Interviewer: The target is ribonuclease P protein component 4 from Methanocella: MKGKSKKGRDQRSFNVDLANQRIERLFEMAAEVYPERPDLADRYVDIARRISMRHRVSIPRELKRNVCKDCYAYLRPGSNARVRADGHNVVITCLKCGGVRRYPYK

The starting nanobody, numbered sequentially along its chain, is: QVQLQESGGGLVQAGGSLRLSCAASGYTLDDYLNGWYRQAPGKEREFVAAIIWSDITVYADSVKGRFTISRDNAKNTVYLQMNSLKPEDTAVYYCAAIDLDNPPLEYWGQGTQVTVSS

Computed backbone of the complex, before any changes:
Amino acid sequence: MKGKSKKGRDQRSFNVDLANQRIERLFEMAAEVYPERPDLADRYVDIARRISMRHRVSIPRELKRNVCKDCYAYLRPGSNARVRADGHNVVITCLKCGGVRRYPYK
Amino acid sequence: QVQLQESGGGLVQAGGSLRLSCAASGYTLDDYLNGWYRQAPGKEREFVAAIIWSDITVYADSVKGRFTISRDNAKNTVYLQMNSLKPEDTAVYYCAAIDLDNPPLEYWGQGTQVTVSS
Repeated sequence: MKGKSKKGRDQRSFNVDLANQRIERLFEMAAEVYPERPDLADRYVDIARRISMRHRVSIPRELKRNVCKDCYAYLRPGSNARVRADGHNVVITCLKCGGVRRYPYK
Repeated sequence: QVQLQESGGGLVQAGGSLRLSCAASGYTLDDYLNGWYRQAPGKEREFVAAIIWSDITVYADSVKGRFTISRDNAKNTVYLQMNSLKPEDTAVYYCAAIDLDNPPLEYWGQGTQVTVSS
């Protein structure tokens, strides 16, 4: 029992930091490959989400905006995410799954 | 804590210009949809303009070519430049910040009155 609590805490802190770095890198890779391989960009986002769940670390808000809320595809604004106005709201459509989100939400 | 403060409203003659400002605190502009909405008495709120992601802008058809949304990240401020104003533009203008989460968090300013006289 001696020292295990402190060693365990140091290992968890290291694992969380590594998980955050991997998540960031996966989104960088997704952005880079998207023009040629959008399917691969989606796979990188899926891996990042699995790392997030396994290590219970949040995907940073600035990266979440590039993930479809319905199908979890990597969203490249101006390519597979359409932004329109409908008179009352901004309307964002994921062109992969057809998911529609209106803002304000309420 | 997120807070939004509008300024720059007022009374202006038709054909004139105003620049609205939305000073933000408690968040980084790039993380949010930053938008302007307006509501005239007895009418439903309507969308005016938004800037989303670093550089995507969208405008209501009624203001395209006359209004420009922009932001200054150093001042954490969103702007709406309104040119060629018409009496139909008379309304209370609200700025909003929406974090695009699920469910999204939405923050609103108090509103600023714009009145355009004939």

Designer: Every structure and change in binding discussed here comes from computation rather than measurement.

Interviewer: What does Leu100Ile do in the binder's CDR3?

Designer: It ranks lower than the starting design. Leucine rests against the target's Tyr103 and makes a backbone hydrogen bond to Lys69. Isoleucine touches the target's Arg65 and Tyr103, with its backbone now bonding to Tyr103. Branching so near the backbone may seat the loop less comfortably.

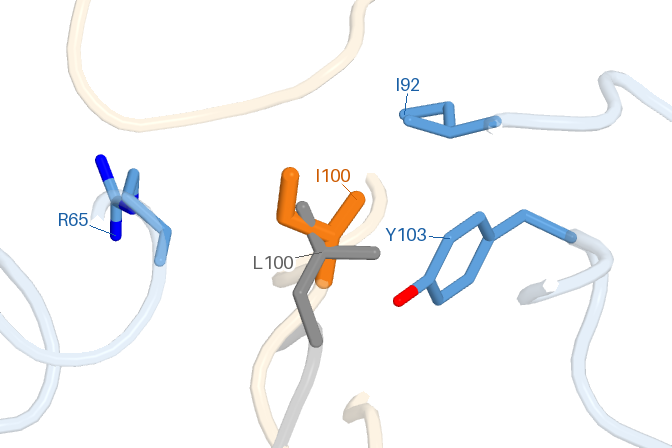
Leu100Ile near the target's Arg65, Ile92 and Tyr103, with the old side chain gray, the new one orange and target residues blue. Here and below, any dashes link polar atoms that lie close in one sampled model; the text counts only contacts that most of the models share.

Interviewer: And Asp31Asn, in CDR1?

Designer: That is predicted to impair binding. Aspartate forms a salt bridge with the target's Arg65, though it also lies near the like charge of Glu62. Neutral asparagine hardly reaches either, so losing the attraction probably outweighs relieving the repulsion.

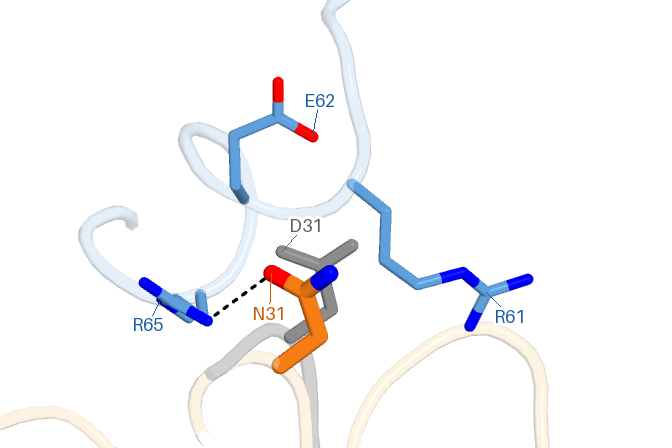
Asp31Asn with the target's Arg61, Glu62 and Arg65.

Interviewer: What about a ring there, Asp31Tyr?

Designer: The mutant scores about level with the starting design. The salt bridge goes again, but tyrosine lies against the target's Glu62, and the binder's Asp101 gains a salt bridge to the target's Arg61. These may supply the compensation that asparagine lacks.

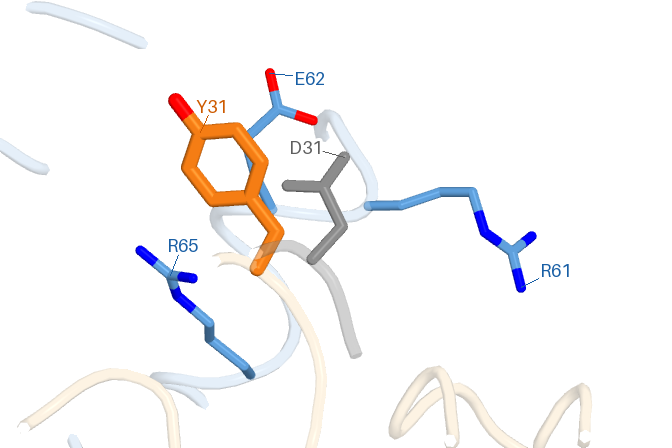
Asp31Tyr with the target's Arg61, Glu62 and Arg65.

Interviewer: How does Trp53Phe fare in CDR2?

Designer: It is far inferior by the score. Tryptophan packs against the target's Arg65, Pro77, Val83 and Ile92, and hydrogen-bonds to the Arg65 backbone. Phenylalanine has no ring nitrogen to donate that bond and also loses Val83. The binder shifts, and its Asp30 and Asp31 lose their links to the target's Arg65, suggesting that tryptophan helps position CDR1 too.

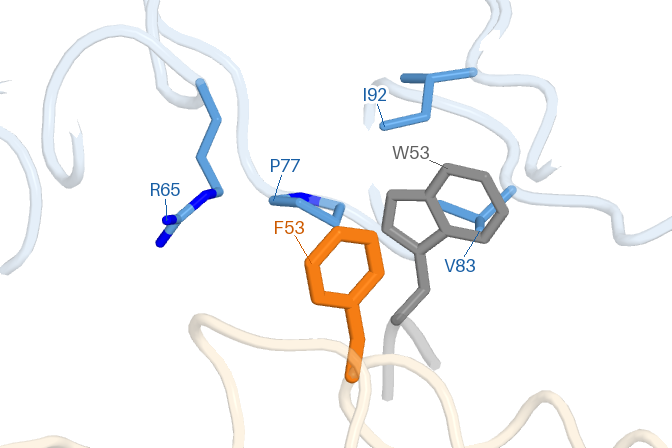
Trp53Phe with the target's Arg65, Pro77, Val83 and Ile92, the old binder laid onto the new pose.

Interviewer: What happens with Asp30Ser, in CDR1?

Designer: Predicted binding is essentially unchanged. This position hydrogen-bonds to the target's Arg65 through its backbone, which serine does as well as aspartate. The negative charge appears dispensable.

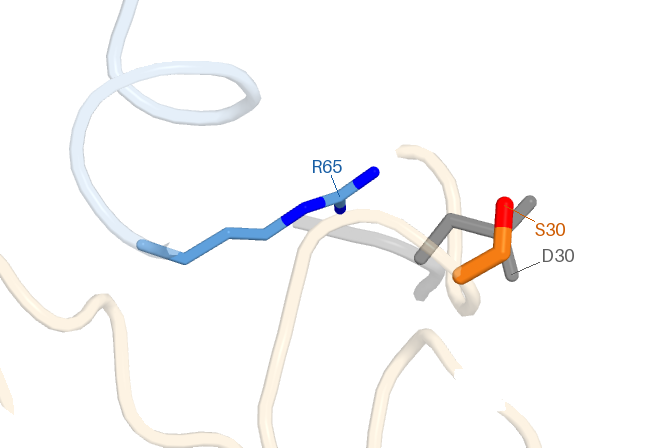
Asp30Ser beside the target's Arg65.

Interviewer: And Ile56Thr, in CDR2?

Designer: It scores far below the starting design. Isoleucine covers the target's Pro77 and Val83, both nonpolar. Threonine is smaller and carries a hydroxyl, which plausibly suits that patch poorly. The mutant has no reliable modelled placement, so its contacts are uncertain.

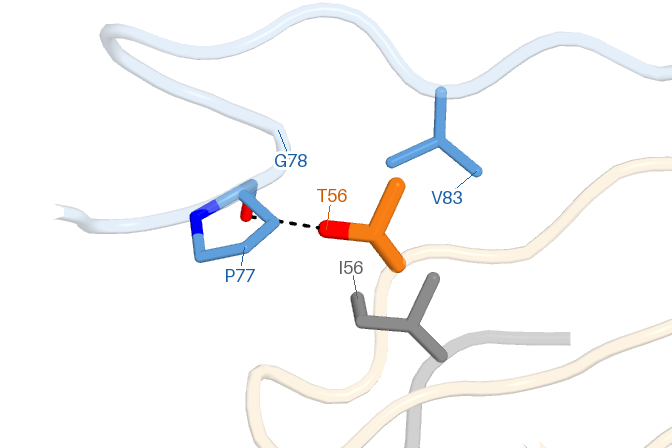
Ile56Thr with the target's Pro77, Gly78 and Val83.

Interviewer: In CDR3, what comes of Asp99His?

Designer: The mutant ranks much lower. Aspartate makes a salt bridge with the target's Arg61, whereas histidine only grazes Arg61 and Tyr103. Farther away, the binder's Phe47 loses its backbone hydrogen bond to the target's Gly87. The charge pair may help hold the wider interface in place.

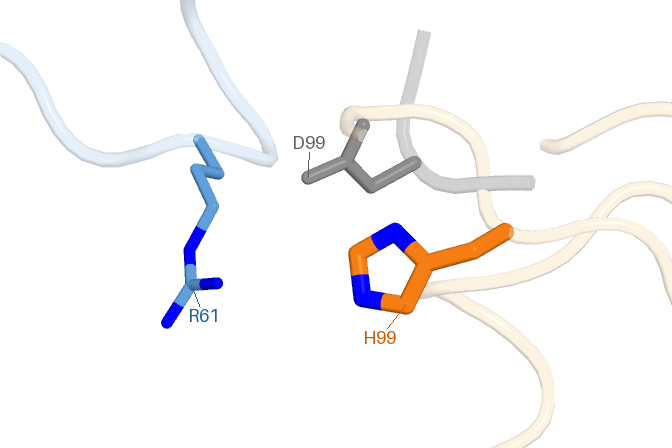
Asp99His beside the target's Arg61.

Interviewer: What does Thr57Ala do in CDR2?

Designer: It is predicted to impair binding severely. Neither residue keeps steady contact with the target, so direct contacts don't explain this. Elsewhere, the binder's Tyr37 trades the target's Pro104 for Tyr105, and the bond to the target's Gly87 disappears. Threonine, which favors extended backbones, may support the shape of CDR2.

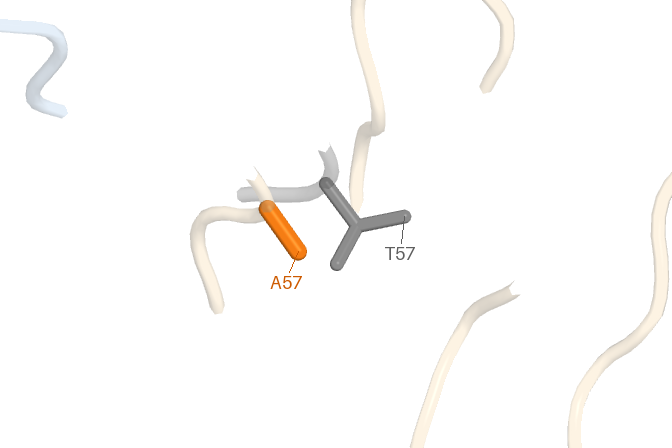
Thr57Ala, with no target residue close enough to draw.

Interviewer: How about Glu106Asp, in CDR3?

Designer: That is greatly inferior by the score. Glutamate lies along the target's Pro104 and Tyr105 and hydrogen-bonds to the Tyr105 backbone. With aspartate, the prediction settles on no dependable arrangement. The charge is the same, so the shorter reach is a likely cause.

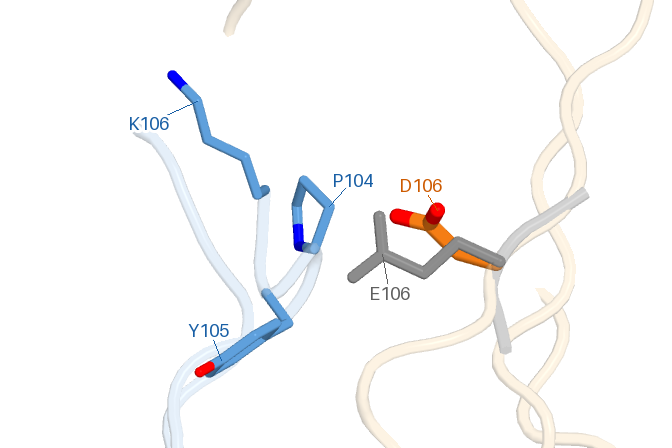
Glu106Asp laid onto the earlier design's pose, with the target's Pro104, Tyr105 and Lys106.

Interviewer: Back in CDR2, what about Trp53Leu?

Designer: It ranks far lower, and where the binder sits becomes uncertain. Leucine is hydrophobic, but lacks tryptophan's broad face and its hydrogen bond to the target's Arg65 backbone. Taken with phenylalanine, this suggests that nonpolar character alone is insufficient here.

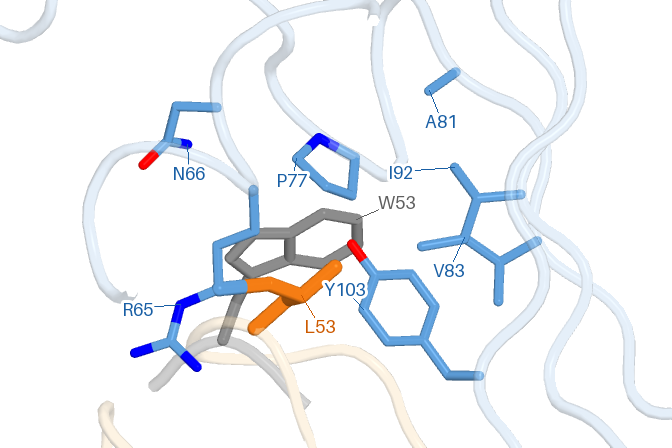
Trp53Leu among the target's Arg65, Asn66, Pro77, Ala81, Val83, Ile92 and Tyr103.

Interviewer: And Leu33Ala, in CDR1?

Designer: This mutant scores well below the starting design, by a large margin. Leucine sits against Val90 on a target strand. Trimming it to a methyl group probably leaves a gap, though the resulting complex is too uncertain to show that.

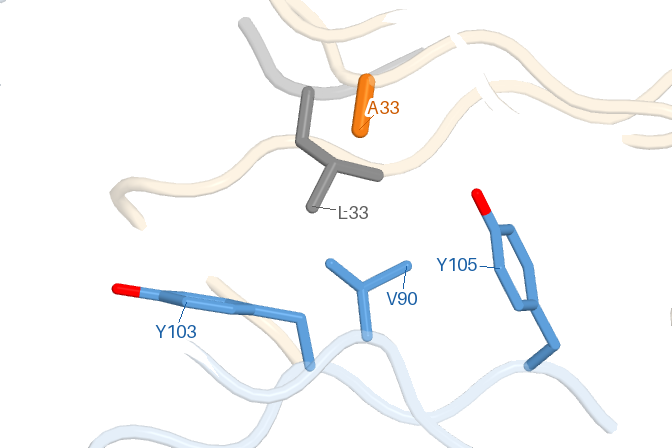
Leu33Ala with the target's Val90, Tyr103 and Tyr105.

Interviewer: What is the effect of Asp101Pro in CDR3?

Designer: It is predicted to impair binding. Aspartate's salt bridge with the target's Lys64 gives way to simple packing against that lysine. Proline also restricts the backbone, and this comparison cannot separate the lost charge from the added stiffness.

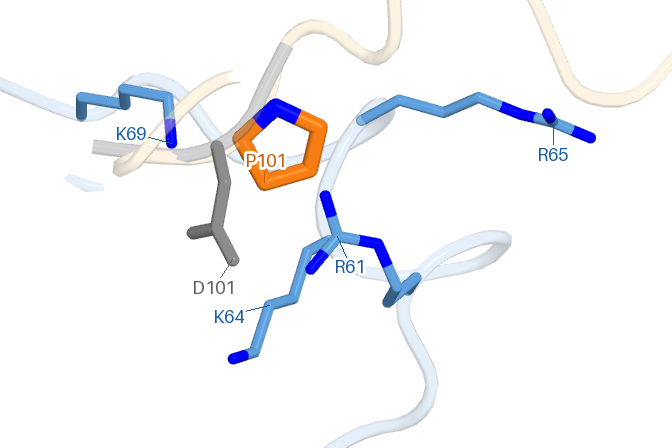
Asp101Pro with the target's Arg61, Lys64, Arg65 and Lys69.

Interviewer: Farther along that loop, what about Pro104Phe?

Designer: It ranks lower. The binder's proline nestles against the target's Tyr103 and Tyr105, while phenylalanine finds no lasting contact, and the framework's bond to the target's Gly87 is lost. Proline's compact ring probably both fits the tyrosines and shapes the loop.

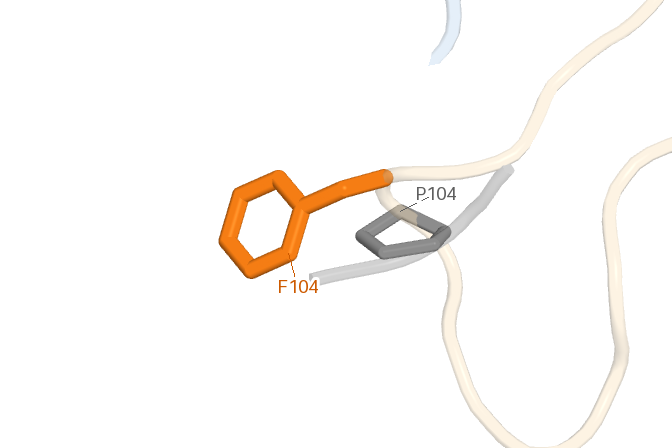
Pro104Phe, the old binder laid onto the new pose, with no target residue close enough to draw.

Interviewer: How does Asp30Glu compare, in CDR1?

Designer: It scores about the same as the starting design. Like aspartate and serine, glutamate keeps the backbone hydrogen bond to the target's Arg65, which seems indifferent to these side chains.

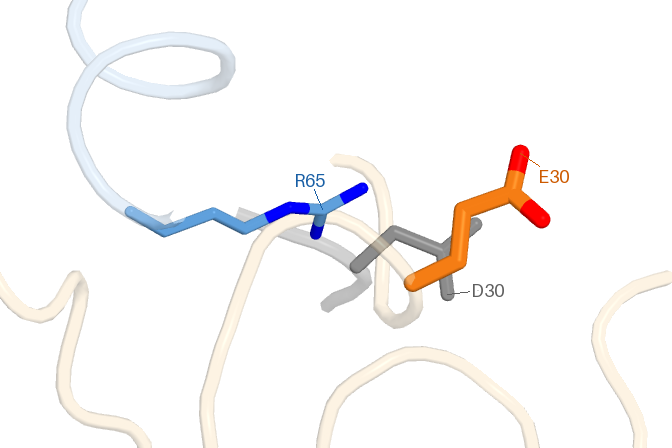
Asp30Glu beside the target's Arg65.

Interviewer: And Leu100Ala, in CDR3?

Designer: That is predicted to improve binding, and the mutant becomes the best design so far. Alanine gives up the target's Tyr103 but packs against Lys64 and Arg65, keeping the backbone bond to Lys69 that isoleucine loses. In CDR2, the binder's Ile52 gains contact with the target's Val83 and Val90. A small side chain may let the loop settle closer to the target's helix. The binder's Glu44 loses its hydrogen bond to the target's His88, as it does with isoleucine, so that bond seems not to decide the ranking.

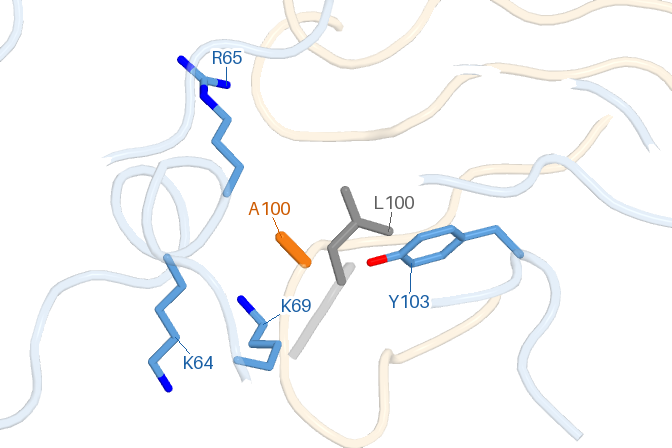
Leu100Ala with the target's Lys64, Arg65, Lys69 and Tyr103.

Interviewer: With Ala100 carried forward, what does Tyr32Asp do in CDR1?

Designer: It is inferior by the score to the best design so far. Tyrosine merely brushes the target's Arg61, and aspartate forms a salt bridge with it. However, the binder's Asp30 and Ala100 both lose their hold on the target's Arg65. The new charge pair apparently doesn't repay that rearrangement.

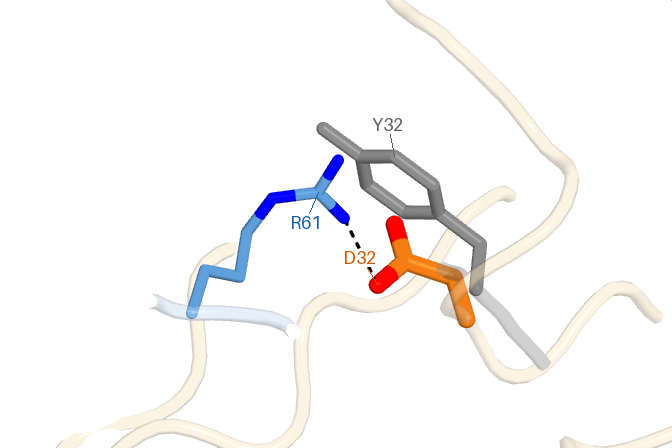
Tyr32Asp beside the target's Arg61.

Interviewer: What about Val58Ile, in CDR2?

Designer: It ranks far below the best design so far. Valine packs against the target's Val83, Arg84 and Val90, and isoleucine adds Ala85. But the binder's Asp31 loses its salt bridge to the target's Arg65, and the binder's Tyr37 lets go of the target's Tyr103 backbone and Pro104. The extra carbon may wedge a snug interface out of alignment.

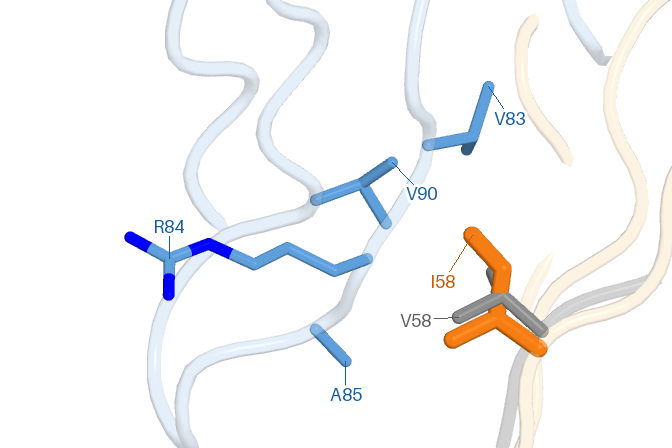
Val58Ile with the target's Val83, Arg84, Ala85 and Val90.

Interviewer: How does Asp101Gly fare in CDR3?

Designer: It scores above the Leu100Ala mutant and takes over as the best design so far. Glycine surrenders the salt bridge to the target's Lys64 and scarcely touches anything itself. Meanwhile the binder's Pro103 gains a backbone hydrogen bond to the target's Arg61, and the binder's Leu105 packs against that arginine. Glycine's flexibility probably lets the loop adjust. Proline removes the same charge and ranks lower, which fits this reading, although that comparison has leucine at position 100.

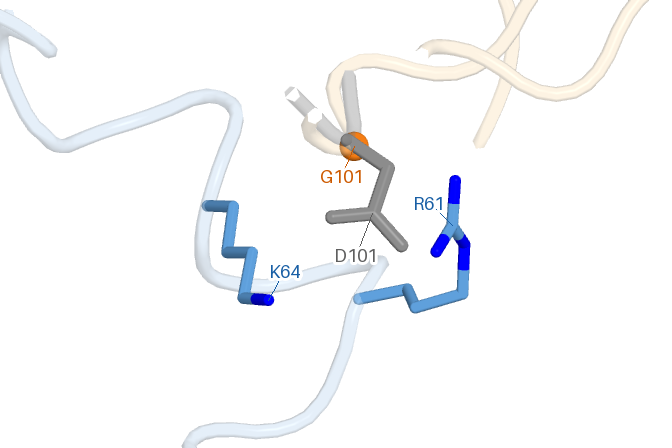
Asp101Gly with the target's Arg61 and Lys64.

Interviewer: With Ala100 and Gly101 in place, what does Ser54Asn do in CDR2?

Designer: The ranking hardly moves, so serine stays. Both residues touch the target's Pro77, and asparagine adds a hydrogen bond to its backbone. The binder's Ile52 loses the target's Val83, which may cancel any gain.

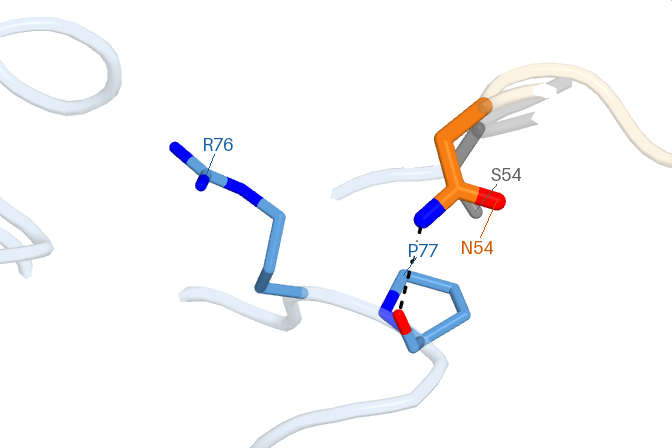
Ser54Asn with the target's Arg76 and Pro77.

Interviewer: Which design is best overall?

Designer: The one carrying Leu100Ala and Asp101Gly. It ranks far above the start, and its interface is predicted with confidence. Its sequence is: QVQLQESGGGLVQAGGSLRLSCAASGYTLDDYLNGWYRQAPGKEREFVAAIIWSDITVYADSVKGRFTISRDNAKNTVYLQMNSLKPEDTAVYYCAAIDAGNPPLEYWGQGTQVTVSS

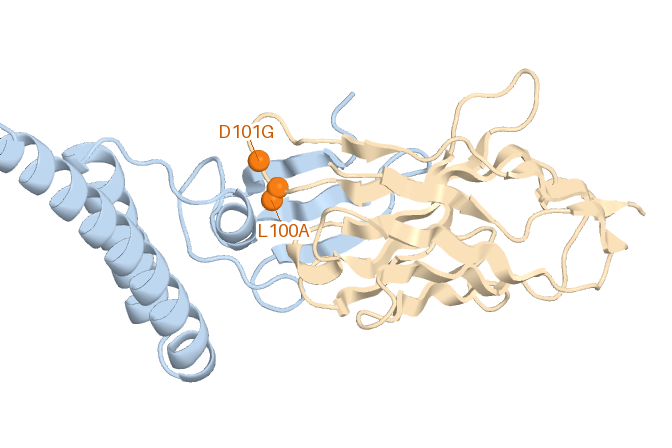
The whole final complex, with the target pale blue, the binder pale orange and the side chains that differ from the start as orange spheres.

Interviewer: What does this target want from a binder?

Designer: The predictions favor well-fitted hydrophobic side chains against the target's Pro77, Val83, Val90 and Ile92. On the binder, that means leucine at 33, tryptophan at 53, isoleucine at 56 and valine at 58. The target's Tyr103 to Tyr105 stretch suits the binder's Pro104 and the reach of Glu106. The binder's framework residues Tyr37 and Phe47 also bond to the target's backbone, though neither is tested by mutation.

At the target's basic helix, the predictions favor the binder's Asp99 facing Arg61 and Asp31 facing Arg65, with tyrosine a comparable option at 31. Beside that helix, CDR3 does best with small alanine at 100 and flexible glycine at 101. Binder positions 30 and 54 tolerate the polar replacements tried.

The changes to avoid, by these predictions, are shrinking the binder's hydrophobic anchors or Glu106, enlarging Val58, putting isoleucine at 100 or proline at 101, and trimming Thr57 despite its lack of steady contact. An added salt bridge, as at binder position 32, is not favored when it comes at the expense of the contacts around the target's Arg65.